# Reading a minibinder's interface with ribosomal protein S20

The target, 40S ribosomal protein S20 from Microsporidia: MDVEMKKQDIDVASTMETMKVCIDMASLEEKQINKVCREFYEYGKTFIDDLQRETVLPKKVESITTLRNPSGQGTKKWSRYKMIVHLRNFYLEATHQQLEKVVQFLRNFPHVEINLSIQN

The starting minibinder, 64 residues long: DSVSLNLLKIGDVIRFTIRIGRNILTFYLRDDRLIKLEVEEREPDSESGRRAYEMFRSLILANQ

A model of the two together, with the target as the first chain:
Amino acid sequence: MDVEMKKQDIDVASTMETMKVCIDMASLEEKQINKVCREFYEYGKTFIDDLQRETVLPKKVESITTLRNPSGQGTKKWSRYKMIVHLRNFYLEATHQQLEKVVQFLRNFPHVEINLSIQN
Amino acid sequence: DSVSLNLLKIGDVIRFTIRIGRNILTFYLRDDRLIKLEVEEREPDSESGRRAYEMFRSLILANQ
């Protein structure tokens, strides 16, 4: 009796415990990040309760400076390249099993950097 | 207790960086096989390192 009740109670509590997850996405390719957001929302809403659409964050401009003339034929000059970084955010609460599905889904998208902050 | 996980696909390599406390573990995968592991700021107590490795297995790969 006690063992069966303990086992059942533990299983229920374990499956119901959720973690707070903040997912920040960044990409230089707007079409790619929009695709990731759409596909993640459509997939995630099938198993995460009350999944909300992403928040579109202001674009960020990043600069890269590189040596323009590496051969050194003339005066060394630097080139500055500007890139527009598209930013998106999802906030969700998920069990461990749900988070595993989220990570497995998100690991395969090229050209998108994904940061997950997980707090229990 | 908070954990951060960074995922980035670079060509055919997937980089996973897990931070738990002062421990940072970076796993590089190609074809679902671990090809490189980097460890930074590991404390003498290996509990955080063990948790990061278990989280990597649990969330990213079943076995490696």

The site combines a target strand, E113 to I118, with a target helix running from H96 to N108. The binder's first strand pairs with the target strand through backbone hydrogen bonds, while its helix meets the target helix. The target offers nonpolar side chains such as L99, V103 and L116, along with charged E100, R107 and E113.

Every structure and outcome here is computed, and none comes from a binding experiment. Each round starts from the parent sequence, meaning the best design so far, and all changes are made in the binder.

## Facing the target helix

Round 1. Binder loop residue D32 forms a salt bridge with target R107, and helix residue I60 makes backbone hydrogen bonds to target Q104 and R107. What is the predicted binding consequence of D32->E with I60->Y?

Prediction: Greatly reduced binding. The variant has no reliable placement on the target, and the effects of the longer acid and the new ring cannot be separated.

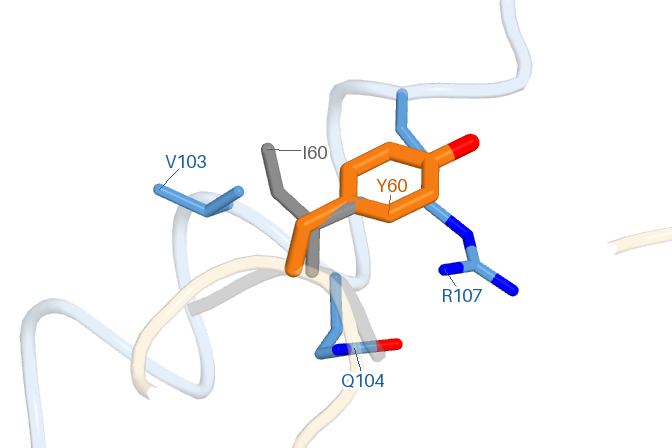
I60->Y is shown with the old side chain in gray, the new one in orange, and target V103, Q104 and R107 in blue. These views use one predicted model apiece and draw its polar contacts as dashes; the text follows the consensus of the predictions, so the two can differ.

Round 2. On the binder helix, L59 rests against target L99, E100 and V103, and its backbone hydrogen-bonds to target Q104. Is the L59->I variant expected to bind more tightly than the parent sequence?

Prediction: No, modelled binding is far weaker, and no dependable complex emerges. Isoleucine branches closer to the backbone than leucine, which may fit poorly in this particular parent sequence.

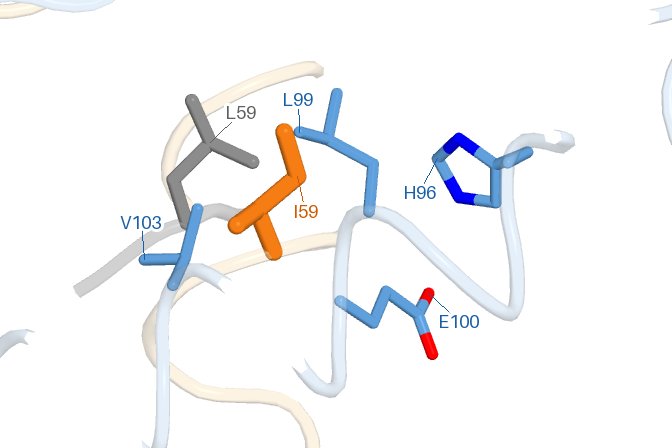
L59->I appears beside target H96, L99, E100 and V103.

Round 3. Binder I60 reaches target Q104 and R107 through its backbone. How would I60->Q alter engagement with the target?

Prediction: It sharply weakens computed engagement, leaving the binder's position uncertain. Glutamine offers the same backbone groups, so the old contacts do not explain the loss.

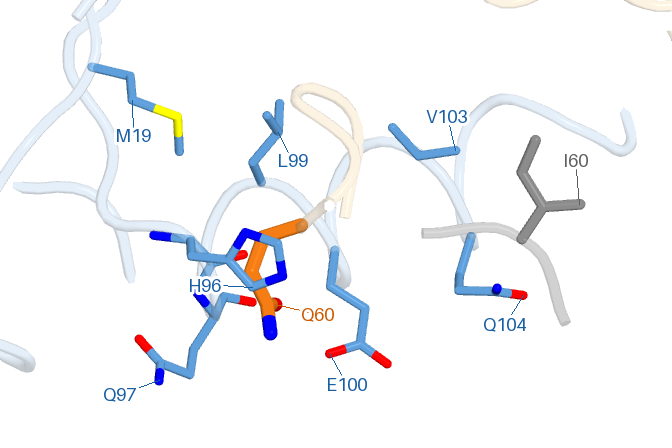
I60->Q is overlaid on the parent sequence's pose, near target H96, L99, E100, V103 and Q104.

## Around target R107 and E113

Round 4. I14, on the binder's second strand, only grazes target R107. Would I14->V give a better binder?

Prediction: No, an equivalent binder is expected, and the parent sequence stays. Valine grazes the same residue, and although binder L59 loses contact with target V103, the trim seems to matter little.

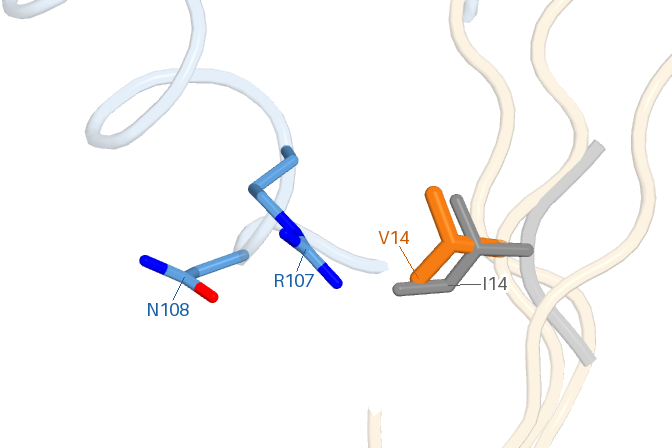
I14->V is shown with target R107 and N108.

Round 5. L25, on the binder's third strand, has no lasting target contact, while binder D32 pairs with the charge of target R107. What do L25->F and D32->W together do to predicted binding?

Prediction: Enhanced binding, and both changes carry forward. F25 still makes no consistent contact, and W32 lies against target R107. Binder M55 gains contact with target H96 and I118, and binder F56 with target I118. Meanwhile, binder L5 and L7 stop packing against target L116, and binder I60 loses its bond to target Q104.

An aromatic ring can pair favorably with arginine, which may compensate for the lost salt bridge. Neither change is tested alone, so the credit belongs to the pair.

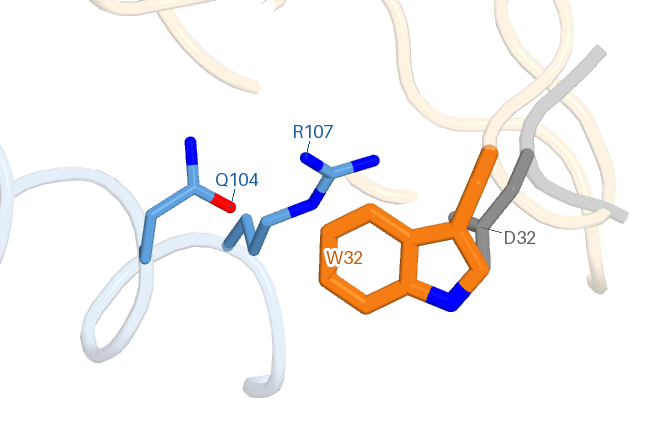
D32->W appears with target Q104 and R107.

Round 6. Binder L8, on the first strand, leans on target E113, which binder R15 brushes from the second strand. Is a variant with L8->V and R15->L expected to bind more tightly?

Prediction: No, modelled binding is much weaker, with no trustworthy arrangement of the two chains. Shortening position 8 or removing a positive charge near the glutamate could each contribute.

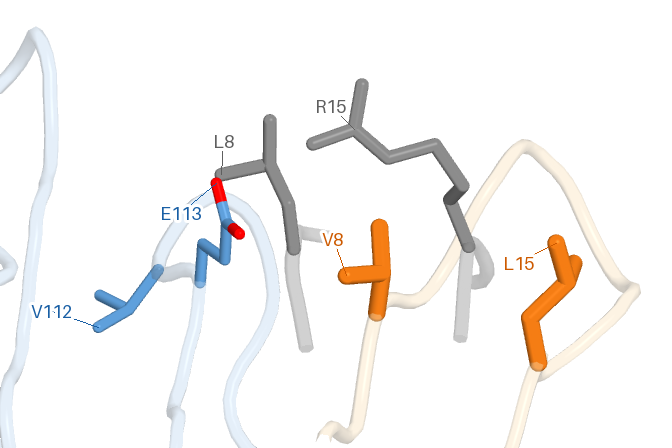
L8->V and R15->L are shown near target V112 and E113.

Round 7. On the first strand, binder L7 touches target L106, R107 and I114 and shares a backbone hydrogen bond with that I114. How would L7->I affect engagement?

Prediction: It strengthens computed engagement and joins the parent sequence. I7 keeps the backbone bond and sits against target R107 and L116, while binder K9 gains contact with target N108. Beta-branched side chains favor strands, so isoleucine may steady the pairing.

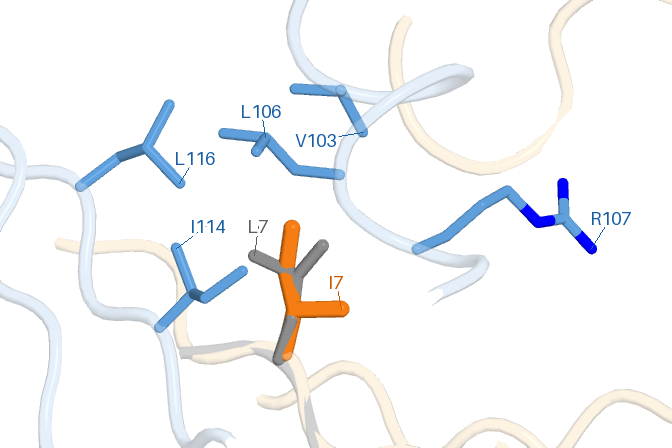
L7->I is drawn among target V103, L106, R107, I114 and L116.

## Near target E100

Round 8. A62, in the loop after the binder helix, touches target E100. Would A62->K make a better binder?

Prediction: No, the two are expected to be comparable, and alanine stays. Lysine keeps the contact and adds a salt bridge to target E100. The cost of shedding water and restraining a flexible side chain may cancel that attraction.

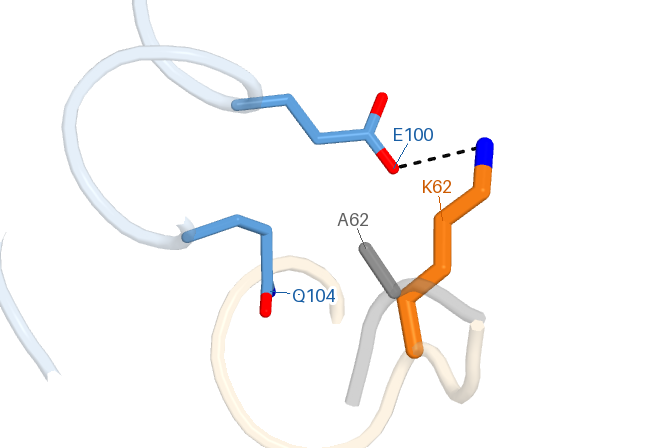
A62->K appears beside target E100 and Q104.

Round 9. Binder L59 now contacts target H96, L99, E100 and V103, with its backbone bonded to target Q104. What follows for predicted binding from L59->D?

Prediction: Severely reduced binding, without a credible docked structure. Aspartate probably suffers from bringing a negative charge against nonpolar side chains and close to target E100.

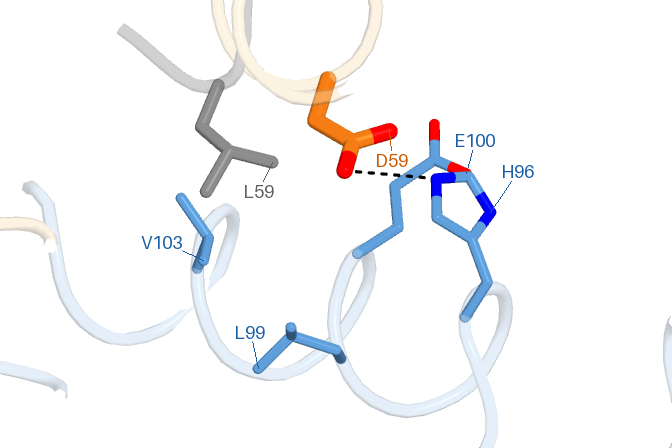
L59->D is shown with target H96, L99, E100 and V103.

## Along the paired strands

Round 10. Binder I7 lies against target R107 and L116 and pairs with the backbone of target I114. Is I7->M expected to tighten binding?

Prediction: No, modelled binding is far weaker, and the binder cannot be placed with confidence. Methionine is also nonpolar, so its poor showing beside leucine and isoleucine suggests that a compact, branched shape matters here.

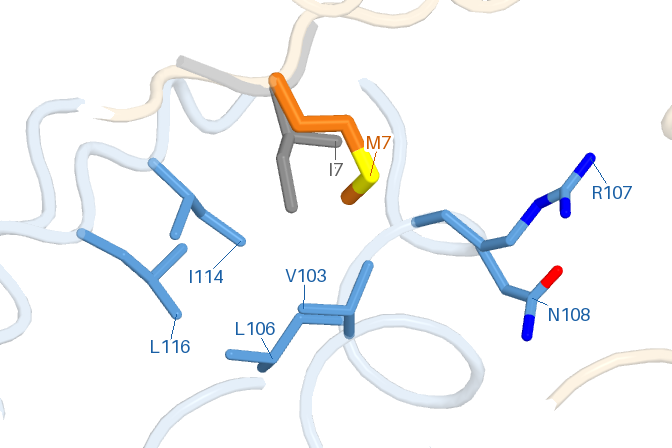
I7->M is overlaid on the parent sequence's pose, near target V103, L106, R107, I114 and L116.

Round 11. In the current parent sequence, first-strand V3 only skims target L116, S117 and I118. How would V3->W alter engagement?

Prediction: It leaves computed engagement about the same and is not kept. W3 makes a backbone hydrogen bond with target I118 and binder N6 gains a hydrogen bond to target N115, but binder M55 parts from target H96. These shifts may offset one another.

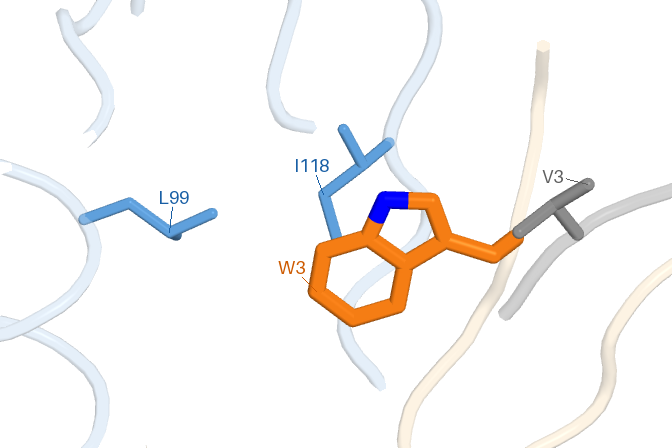
V3->W appears with target L99 and I118.

Round 12. Starting again from binder V3 and its faint contact with target L116 to I118, would V3->Y yield a better binder?

Prediction: No, an equivalent one is expected, so valine remains. Y3 meets target I118 through packing and a backbone bond, and binder D1 pairs with the backbone of target N120. Binder L5 trades target V103 for L116 and I118, while binder K9 and I14 lose target F109 and R107, respectively. Both rings tried at position 3 seem to redistribute contacts without a net gain.

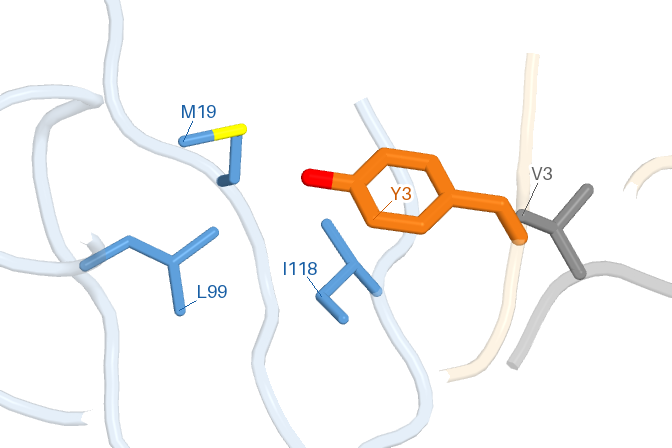
V3->Y is drawn near target M19, L99 and I118.

## Across the helix face and strand edge

Round 13. On the binder helix, M55 spans target H96 and I118. What is the predicted effect of M55->W on binding?

Prediction: Reduced binding. W55 touches target H96 and L99 but no longer I118, and binder L59 loses target H96. The rigid ring may crowd a space that flexible methionine fits more easily.

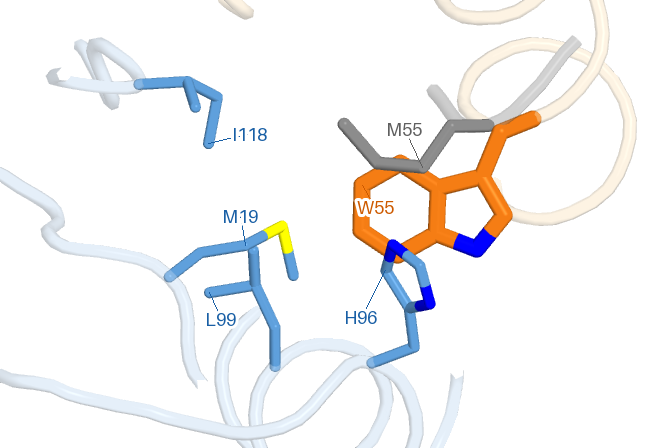
M55->W is shown among target M19, H96, L99 and I118.

Round 14. Binder L29, on the third strand, just reaches target R107. Binder L59 rests on target H96, L99, E100 and V103 and bonds to target Q104. Are L29->Y and L59->Y together expected to tighten binding?

Prediction: No, modelled binding is much weaker, and the binder shifts. Y29 has no stable target contact. Y59 retains only target E100 and V103, and its backbone bond moves to target R107. Binder L5, K9 and I14 lose target V103, N108 and R107, respectively. Tyrosine may be too bulky at 59, though Y29 could share the blame.

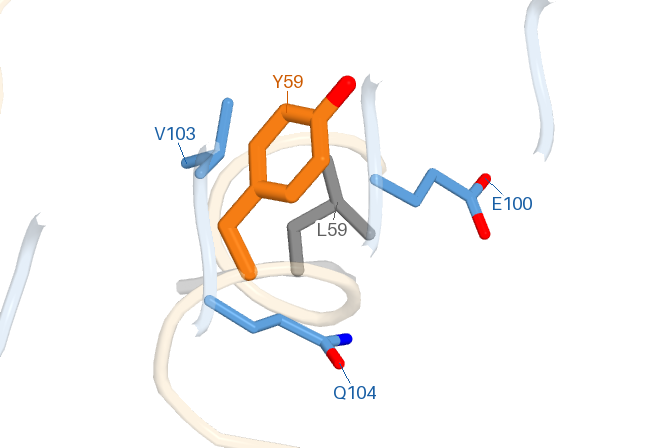
L59->Y appears near target E100, V103 and Q104, with the old binder overlaid on the new pose.

Round 15. On the first strand, binder S4 lightly touches target N115, L116 and S117, while binder N6 lies against target E113 and hydrogen-bonds to it. How would S4->T with N6->Y affect engagement?

Prediction: It greatly weakens computed engagement. T4 keeps the same faint contacts, but Y6 transfers its packing and hydrogen bond to target N115. Binder I7 exchanges target L116 for I114, and binder F56 picks up target L116. Losing the link to target E113 is a plausible cause, although neither change is isolated.

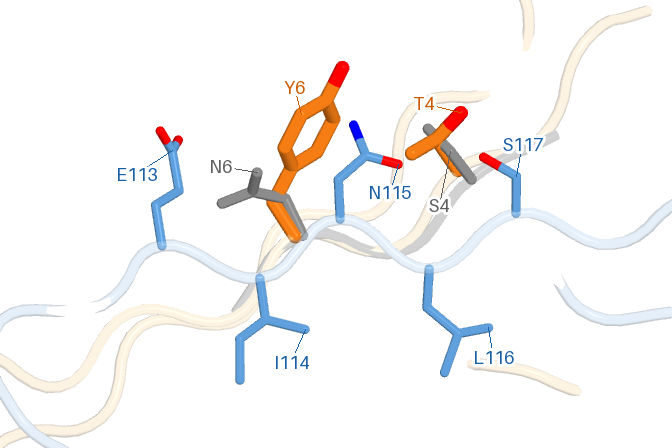
S4->T and N6->Y are shown along target E113 to S117.

Round 16. Binder L59 still touches target H96, L99, E100 and V103, with a backbone bond to target Q104. Would L59->I give a better binder than the present parent sequence?

Prediction: Yes, a better binder is expected, and the change is kept. I59 preserves all those contacts. Binder V3 gains packing with target I118, binder N6 bonds to target N115, and binder M55 moves from target I118 to M19. Binder K9 loses target N108, and binder S58 loses its hydrogen bond to target H96.

The same change fares very badly in round 2. The changes adopted since then may seat the helix in a way that suits isoleucine.

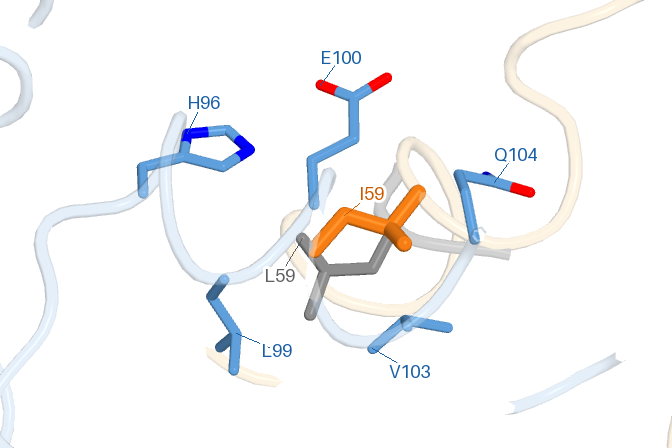
L59->I is drawn with target H96, L99, E100, V103 and Q104.

## The whole interface

The best design of the series carries L7->I, L25->F, D32->W and L59->I, and is predicted to be far better than the start.

Its sequence: DSVSLNILKIGDVIRFTIRIGRNIFTFYLRDWRLIKLEVEEREPDSESGRRAYEMFRSIILANQ

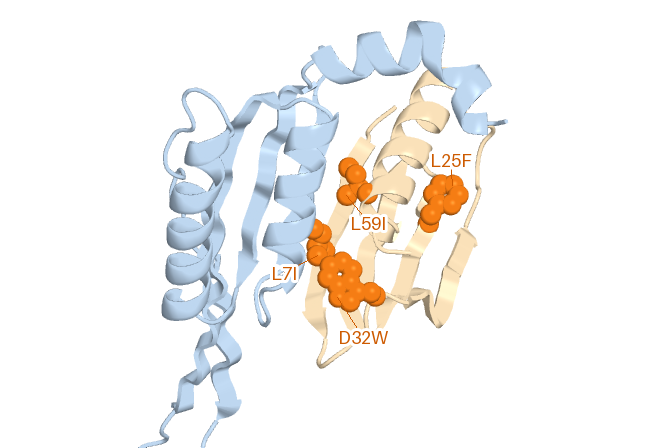
The whole complex shows the target in pale blue and the binder in pale orange, with side chains that differ from the start as orange spheres.

The predictions favor a binder that pairs with the backbone of target I114, L116 and I118 while covering the neighboring helix. On the binder strand, position 7 does best with isoleucine and poorly with methionine. Binder N6, L8 and R15, near target E113, are safest retained, though the evidence comes from paired changes. Binder W32 against target R107 is favored together with F25.

On the binder helix, the predictions favor flexible methionine over tryptophan at 55, and isoleucine over glutamine at 60. Position 59 calls for a branched aliphatic side chain, with the choice of leucine or isoleucine depending on the rest of the binder. Aspartate is best avoided there, and possibly tyrosine too. Aromatic rings at binder position 3, valine at 14 and a salt bridge from 62 bring no predicted advantage.